# Substitutions in an antibody Fv against the MutS2 Smr domain

The target was the Smr domain of endonuclease MutS2 from Ligilactobacillus salivarius.

Target sequence: LDLRGERYENAMVKVDRYIDAAVLAGYNSVTIIHGKGTGALRTGIINYLKQNKAVKNFEFASPNNGGNGATVVYFK

Starting Fv, numbered sequentially along each of its heavy (HC) and light (LC) chains: VH: QVQLVQSGAEVKKPGASVKVSCKASGYTFTDFQMNWMRQAPGQGLEWMGWINTLADDPTYADKFQGRVTFTLDTSISTAYMELSRLRSDDTAVYYCARVQGEDQPFLGYWGQGTLVTVSS VL: DVVMTQSPLSLPVTLGQPASISCRSSQSLLREDLGYQLHWYLQKPGQSPQLLIYLASKRASGVPDRFSGSGSGTDFTLKISRVEAEDVGVYYCMQKVNLPATFGQGTKLEIK

Folding the sequences together gives this model.
Amino acid sequence: LDLRGERYENAMVKVDRYIDAAVLAGYNSVTIIHGKGTGALRTGIINYLKQNKAVKNFEFASPNNGGNGATVVYFK
Amino acid sequence: QVQLVQSGAEVKKPGASVKVSCKASGYTFTDFQMNWMRQAPGQGLEWMGWINTLADDPTYADKFQGRVTFTLDTSISTAYMELSRLRSDDTAVYYCARVQGEDQPFLGYWGQGTLVTVSS
Amino acid sequence: DVVMTQSPLSLPVTLGQPASISCRSSQSLLREDLGYQLHWYLQKPGQSPQLLIYLASKRASGVPDRFSGSGSGTDFTLKISRVEAEDVGVYYCMQKVNLPATFGQGTKLEIK
């Protein structure tokens, strides 16, 4: 999911929908591209992931795959 | 082409254990959960649980908690289901299944089934 | 657990006639913005289950248009407009939105 250039409120709605769909579809992990910017979107996504009961863990992508401008989400 | 190929039929006595394998091919094994179902003769389908094949983290239906164990060998893209303390009412065809993918939430790929017969 | 109740459990049908199978869930299967998470499978004799209808109303690839699904909330229906010999088997409704995943009891369709 690529959220670069999205307004914060719209991006958070898209994240919630995307995570819900991925869980229902039985994926073990997904990647969210949020960018670096001021860090507001990145921080918002991280806070959402900490609160989501379907999420086991998350981490920034490898340097070759977006680094700290992207987050890999692992499901339970 | 996605394929799930299960181990062959088993005959067991009450009290024994059985281990059914499900070898996956045609996709990256750790991308999707592996589900297990069973179907007693002349009866409906019953979900036993799934395993997160990336995290090696199973979820069991309450009915089977304590008797079933899901395991993996990711080096050969294979999932296993072991059911212990077998009873005659565990006689069933056991299936592995994977979701369709492409954001579709149904079980689209099924193994051929493994008949386990438990008789004294 | 979400209980899925099918009716009828046995459905003898004359070739070329319509058939209808009901599935009721014990709670709503709606997932906001993602639709009703109700799926229909057919298990032909000696085969593994195969998908017919997903998300209550969408036909799977290769499924003839004589099959249709409808419903909302907790009440869902599978219809076959003209039953053919190849439609024989056991039909199951299924949900996987509220764990544990659960199936209906099955409806055995037979040609009489």

All structures and outcomes here were computed, and none was measured.

## 1. HC Q33L

HC Q33 lay against target G26, and their backbones shared a hydrogen bond. Relative to the starting Fv, the first incumbent, Q33L was predicted to disfavor complex formation. No reliable pose emerged, though leucine may have suited the nearby target backbone less than polar glutamine did.

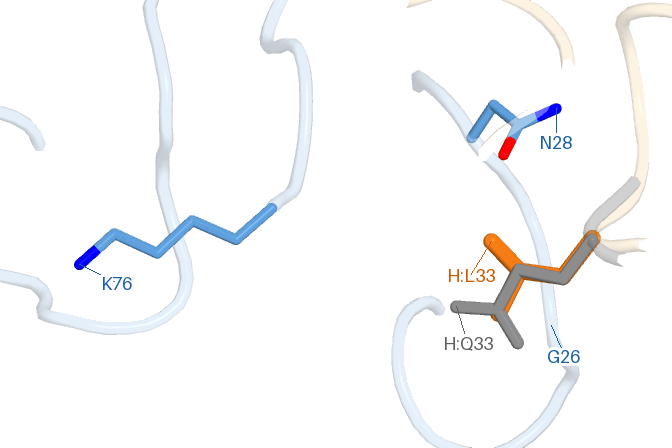
HC Q33L is shown with the old side chain in gray, the new one in orange, and target G26, N28 and K76 in blue. Each close-up shows one of several predicted models, with close polar atoms joined by dashes; the text goes by what most predictions agree on, which may be fewer bonds.

## 2. HC Q33R/LC A101L

HC Q33 contacted target G26, while LC A101 had no lasting contact. This variant's predicted affinity stayed about level with the incumbent, which was retained.

HC R33 kept the backbone bond to target G26 but traded its packing there for a hydrogen bond to the target K76 backbone. LC packing also shifted around target R17 and L24. Gains and losses may have cancelled.

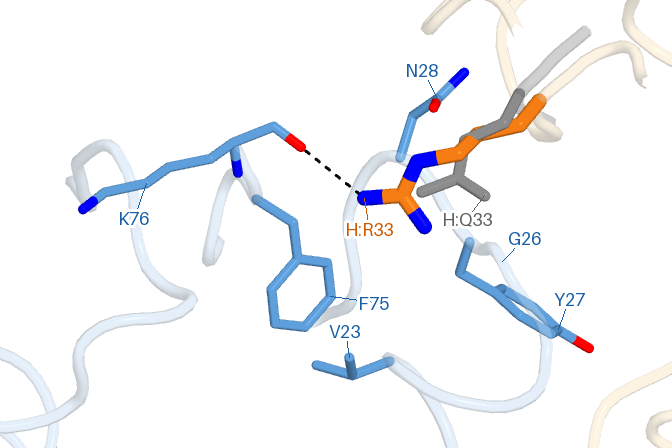
HC Q33R is shown with target residues including G26, N28 and K76.

## 3. HC L54S/P105D

HC L54 rested on target N28 and Y74, and HC P105 on target L24. Versus the incumbent, this variant was predicted to be the weaker binder. Its placement was uncertain. Both substitutions put polar groups where nonpolar ones had packed, so either could have been responsible.

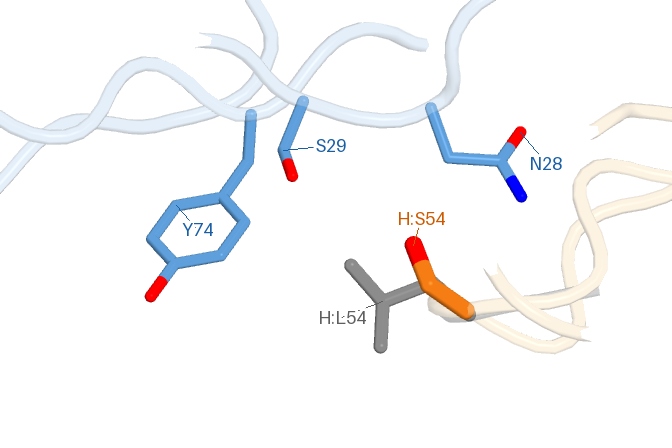
HC L54S is overlaid on the incumbent's pose beside target N28, S29 and Y74.

## 4. HC T53E/LC L34I

HC T53 hydrogen-bonded to target N28, and LC L34 sat against target D20 and A21. With T53E/L34I, the modelled association deteriorated. Without a dependable structure, a lost hydrogen bond and a poor fit for the β-branched isoleucine both remained possible causes.

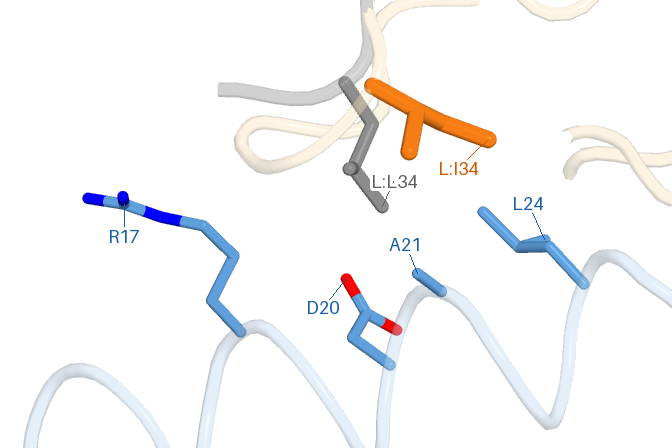
LC L34I is overlaid on the incumbent's pose beside target R17, D20, A21 and L24.

## 5. HC V99H

HC V99, in CDR-H3, packed against target A25 and G26. V99H was worth a look, because it greatly improved predicted binding, and this design became the incumbent.

Histidine preserved that packing and added a hydrogen bond to the target L24 backbone, while HC D103 gained one to target Y27. Carbonyls near the end of a helix often lack partners, so a ring able to both pack and donate a hydrogen bond probably suited this spot.

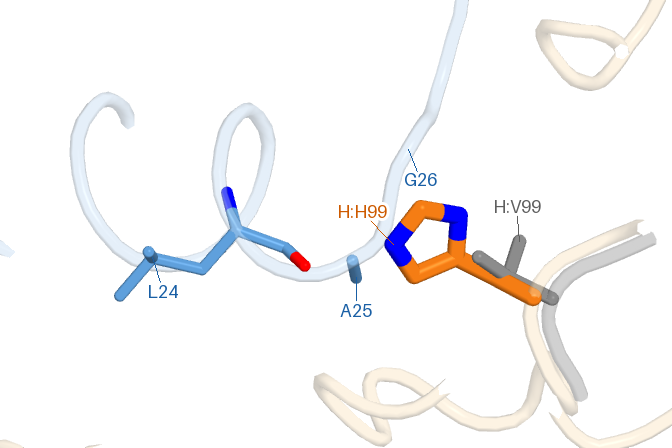
HC V99H is shown with target L24, A25 and G26.

## 6. HC N52L/LC V97W

HC N52 touched target N28 and hydrogen-bonded to the target F75 backbone, while LC V97 touched target L24. Relative to the incumbent, N52L/V97W was predicted to strongly disfavor complex formation. The complex could not be modelled with confidence, and this pair alone could not separate the loss of an amide from the added bulk of tryptophan.

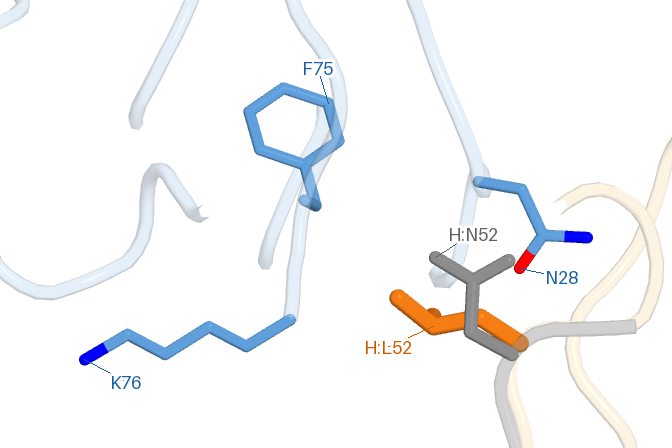
HC N52L is superimposed on the incumbent's pose near target N28, F75 and K76.

## 7. HC N52L

Here the asparagine that met target N28 and F75 was replaced on its own. The variant's predicted affinity sank far below the incumbent's, so the LC substitution was not needed for a large loss. Again there was no trustworthy pose. Leucine resembles asparagine in size but its side chain cannot hydrogen-bond, which suggested that the bond to the target backbone mattered.

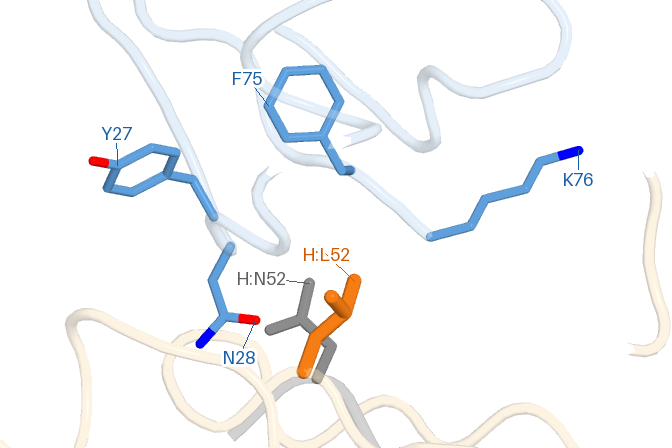
HC N52L is superimposed on the incumbent's pose near target Y27, N28, F75 and K76.

## 8. HC Q33H

In the incumbent, HC Q33 lay against target G26 and bonded through its backbone to target G26 and N28. Versus that design, Q33H was computed to be the weaker binder.

Histidine kept those bonds and, like arginine, reached the target K76 backbone while losing the packing on G26. Its rigid ring may have adapted less well than a long, flexible polar side chain.

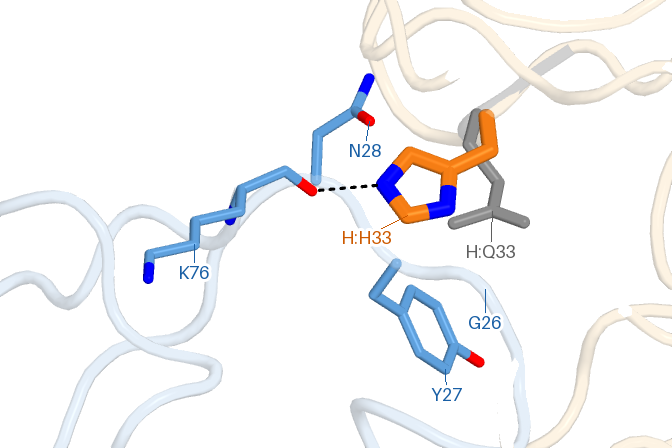
HC Q33H is shown with target G26, Y27, N28 and K76.

## 9. HC L54D

HC L54 covered target N28 and Y74. With L54D, the predicted association deteriorated sharply. No pose was convincing, but burying a carboxylate beside an aromatic ring would be expected to cost both hydration and packing. The earlier design containing serine here was also consistent with a need for nonpolar bulk.

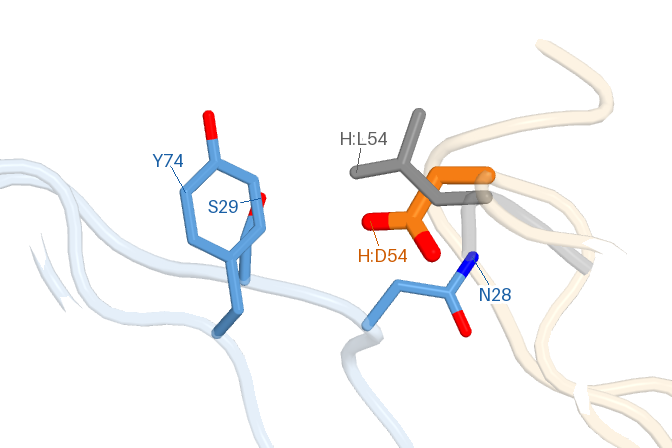
HC L54D appears beside target N28, S29 and Y74.

## 10. HC P105G

The ring of HC P105 leaned on target L24. P105G merited attention because it severely impaired predicted binding.

Glycine only grazed target L24, and HC D103 lost its hydrogen bonds to target Y27. Proline restricts the backbone whereas glycine frees it, so the ring probably shaped CDR-H3 as well as supplying a contact.

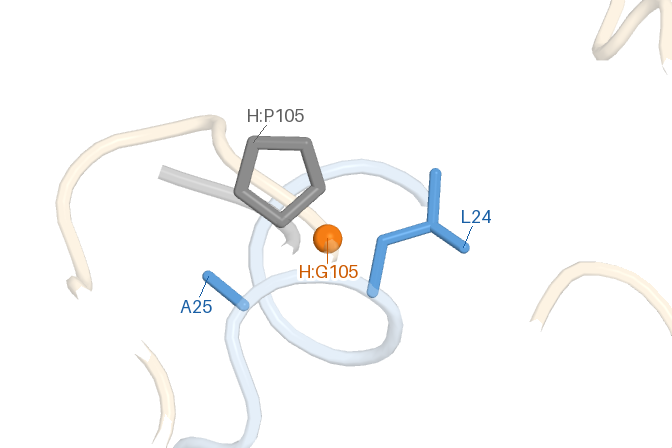
HC P105G appears beside target L24 and A25.

## 11. HC D31P

HC D31 shared a backbone hydrogen bond with target N28. Relative to the incumbent, D31P was predicted to heavily disfavor complex formation. The bond survived, so the contacts did not explain the result. Proline may have strained CDR-H1.

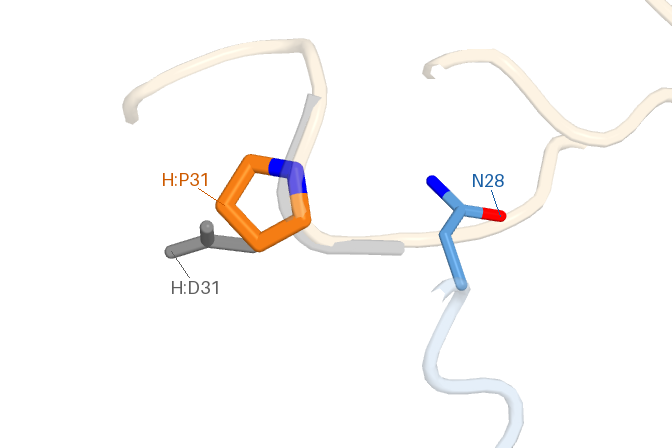
HC D31P is shown with target N28.

## 12. HC Q104L/LC Q37W

HC Q104 only brushed target A25, while LC Q37 packed against target L24. This variant's computed affinity fell far below the incumbent's.

Both new residues made much the same contacts as the old, but HC P105 no longer rested on target L24. Tryptophan might have crowded that spot, or leucine might have shifted the loop next to the proline.

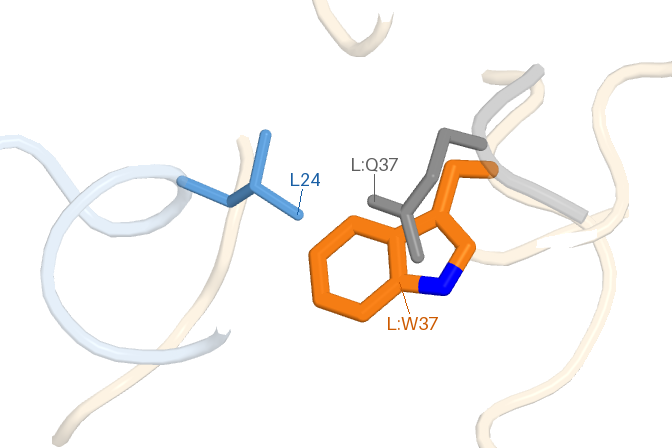
LC Q37W is shown with target L24.

## 13. LC L34N

LC L34 lay on the target helix at D20 and A21. Versus the incumbent, L34N was predicted to be the weaker binder.

Asparagine hydrogen-bonded to target D20 and the R17 backbone, and touched target A21 and L24. Polar groups must shed water to form such bonds, which probably returned less than burying leucine had.

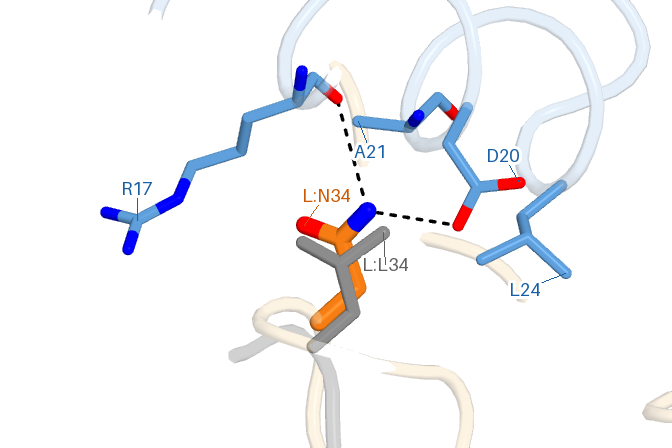
LC L34N appears among target R17, D20, A21 and L24.

## 14. HC F32T

HC F32 packed against target Y27 and bonded through its backbone to target N28. With F32T, the modelled association weakened.

Threonine kept these contacts and added target G26, but CDR-H3 contacts changed. HC H99 shifted from target G26 to Y27, HC F106 met target A25, and HC D103 lost its bonds to target Y27. The aromatic ring had probably supported a better arrangement around that tyrosine.

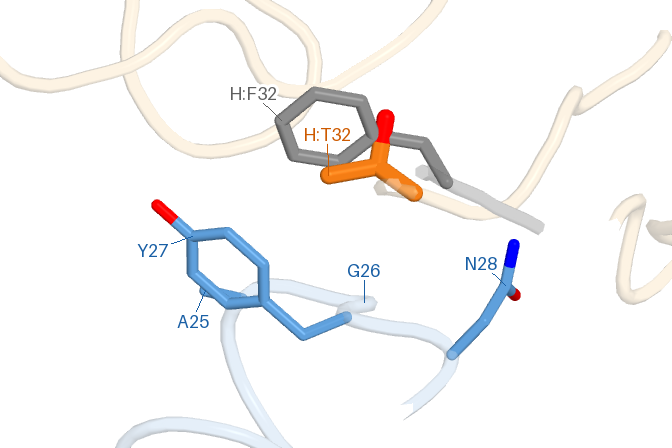
HC F32T appears among target A25, G26, Y27 and N28.

## 15. LC D33F

LC D33 lay against target R17 and formed a salt bridge with it. D33F deserved a look because it improved predicted binding, and it joined HC V99H in the incumbent.

Phenylalanine gave up the salt bridge but still packed against target R17. Exposed salt bridges often contribute little, and an aromatic face may have gained more from arginine's long chain and flat, charged tip.

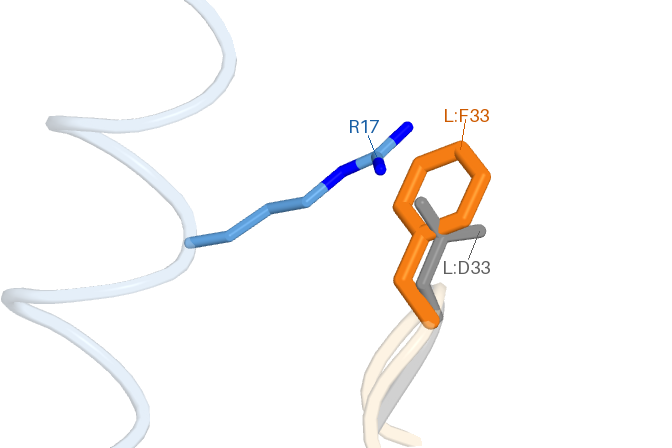
LC D33F is shown with target R17.

## 16. HC D57N/D103L

HC D57 touched target K56 and formed a salt bridge with it, while HC D103 hydrogen-bonded to target Y27. Relative to the incumbent, D57N/D103L was predicted to favor complex formation, and both substitutions were carried forward.

HC N57 lost the salt bridge and merely skimmed target K76. HC L103 kept the backbone bond to target Y27 and nestled among target Y18, A21, A22 and Y27. Elsewhere, HC N52 replaced HC W50 in bonding to the target K76 backbone, HC E102 bonded to target Y27, and LC R31 touched target L24. Filling the hydrophobic patch was a plausible source of the gain, but neither substitution was tested alone.

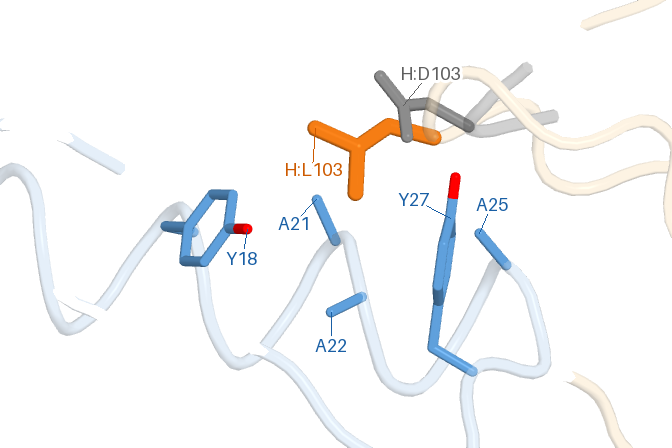
HC D103L appears among target Y18, A21, A22, A25 and Y27.

## 17. HC P105I

HC P105 still rested on target L24. The P105I variant's predicted affinity dropped far below the incumbent's. No reliable structure resulted, but hydrophobicity alone was apparently not enough. As with glycine, the likely loss was proline's particular shape and backbone restraint.

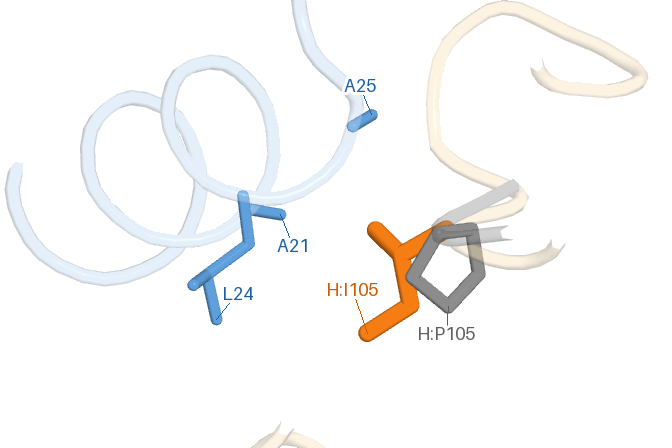
HC P105I is shown with target A21, L24 and A25.

## 18. HC N57Y/LC R31S

HC N57 hardly reached target K76, whereas LC R31 lay across target D20 and L24 and formed a salt bridge with D20. Versus the incumbent, this variant was predicted to be the weaker binder.

HC Y57 remained peripheral, and LC S31 retained only a glancing contact with target L24. Losing the arginine's charge and reach seemed the likelier cause, though it was not isolated.

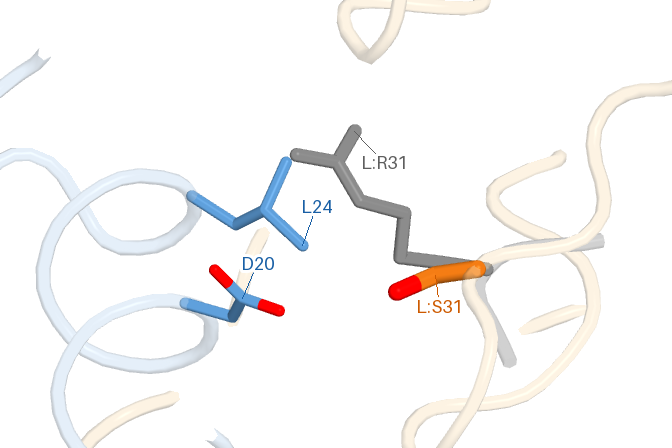
LC R31S is shown with target D20 and L24.

## What the predictions favor

Design 16 was the best overall, carrying HC D57N/V99H/D103L and LC D33F. It was predicted to bind far better than the starting Fv, with a confidently modelled interface.

Final sequence: VH: QVQLVQSGAEVKKPGASVKVSCKASGYTFTDFQMNWMRQAPGQGLEWMGWINTLADNPTYADKFQGRVTFTLDTSISTAYMELSRLRSDDTAVYYCARHQGELQPFLGYWGQGTLVTVSS VL: DVVMTQSPLSLPVTLGQPASISCRSSQSLLREFLGYQLHWYLQKPGQSPQLLIYLASKRASGVPDRFSGSGSGTDFTLKISRVEAEDVGVYYCMQKVNLPATFGQGTKLEIK

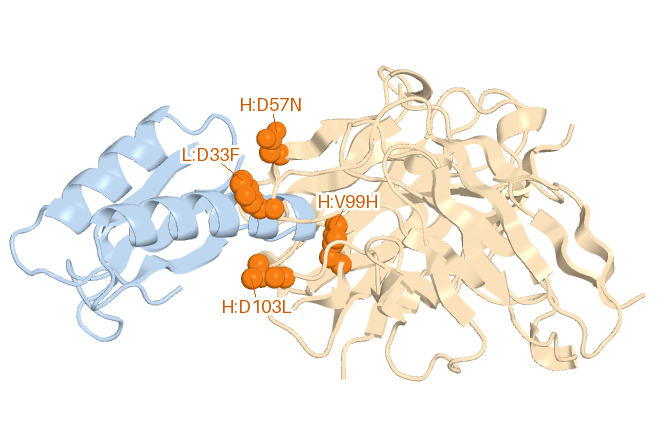
The final complex is shown with the target in pale blue, the binder in pale orange, and side chains that differ from the start as orange spheres.

The modelled interface centered on target L24 to N28, where a helix runs into a loop. There the predictions favored polar partners for the target backbone: histidine at HC 99 for target L24, and asparagine at HC 52 for nearby target F75 and K76. The backbone of HC 30 to 33 held target G26 and N28, with a flexible polar side chain preferred at HC 33.

Around this center they favored nonpolar packing: phenylalanine at HC 32 on target Y27, leucine at HC 54 on target Y74, proline at HC 105 on target L24, and leucine at LC 34 on target D20 and A21. At LC 33, phenylalanine suited target R17 better than aspartate did. Leucine at HC 103 and arginine at LC 31 also appeared useful, although the evidence came only from paired substitutions.

The predictions argued against replacing HC P105, introducing proline at HC 31, removing the amide at HC 52, or making HC 54 or LC 34 polar. Extra hydrogen bonds and salt bridges did not by themselves ensure better predicted binding, and the most useful new bond came with the existing packing intact.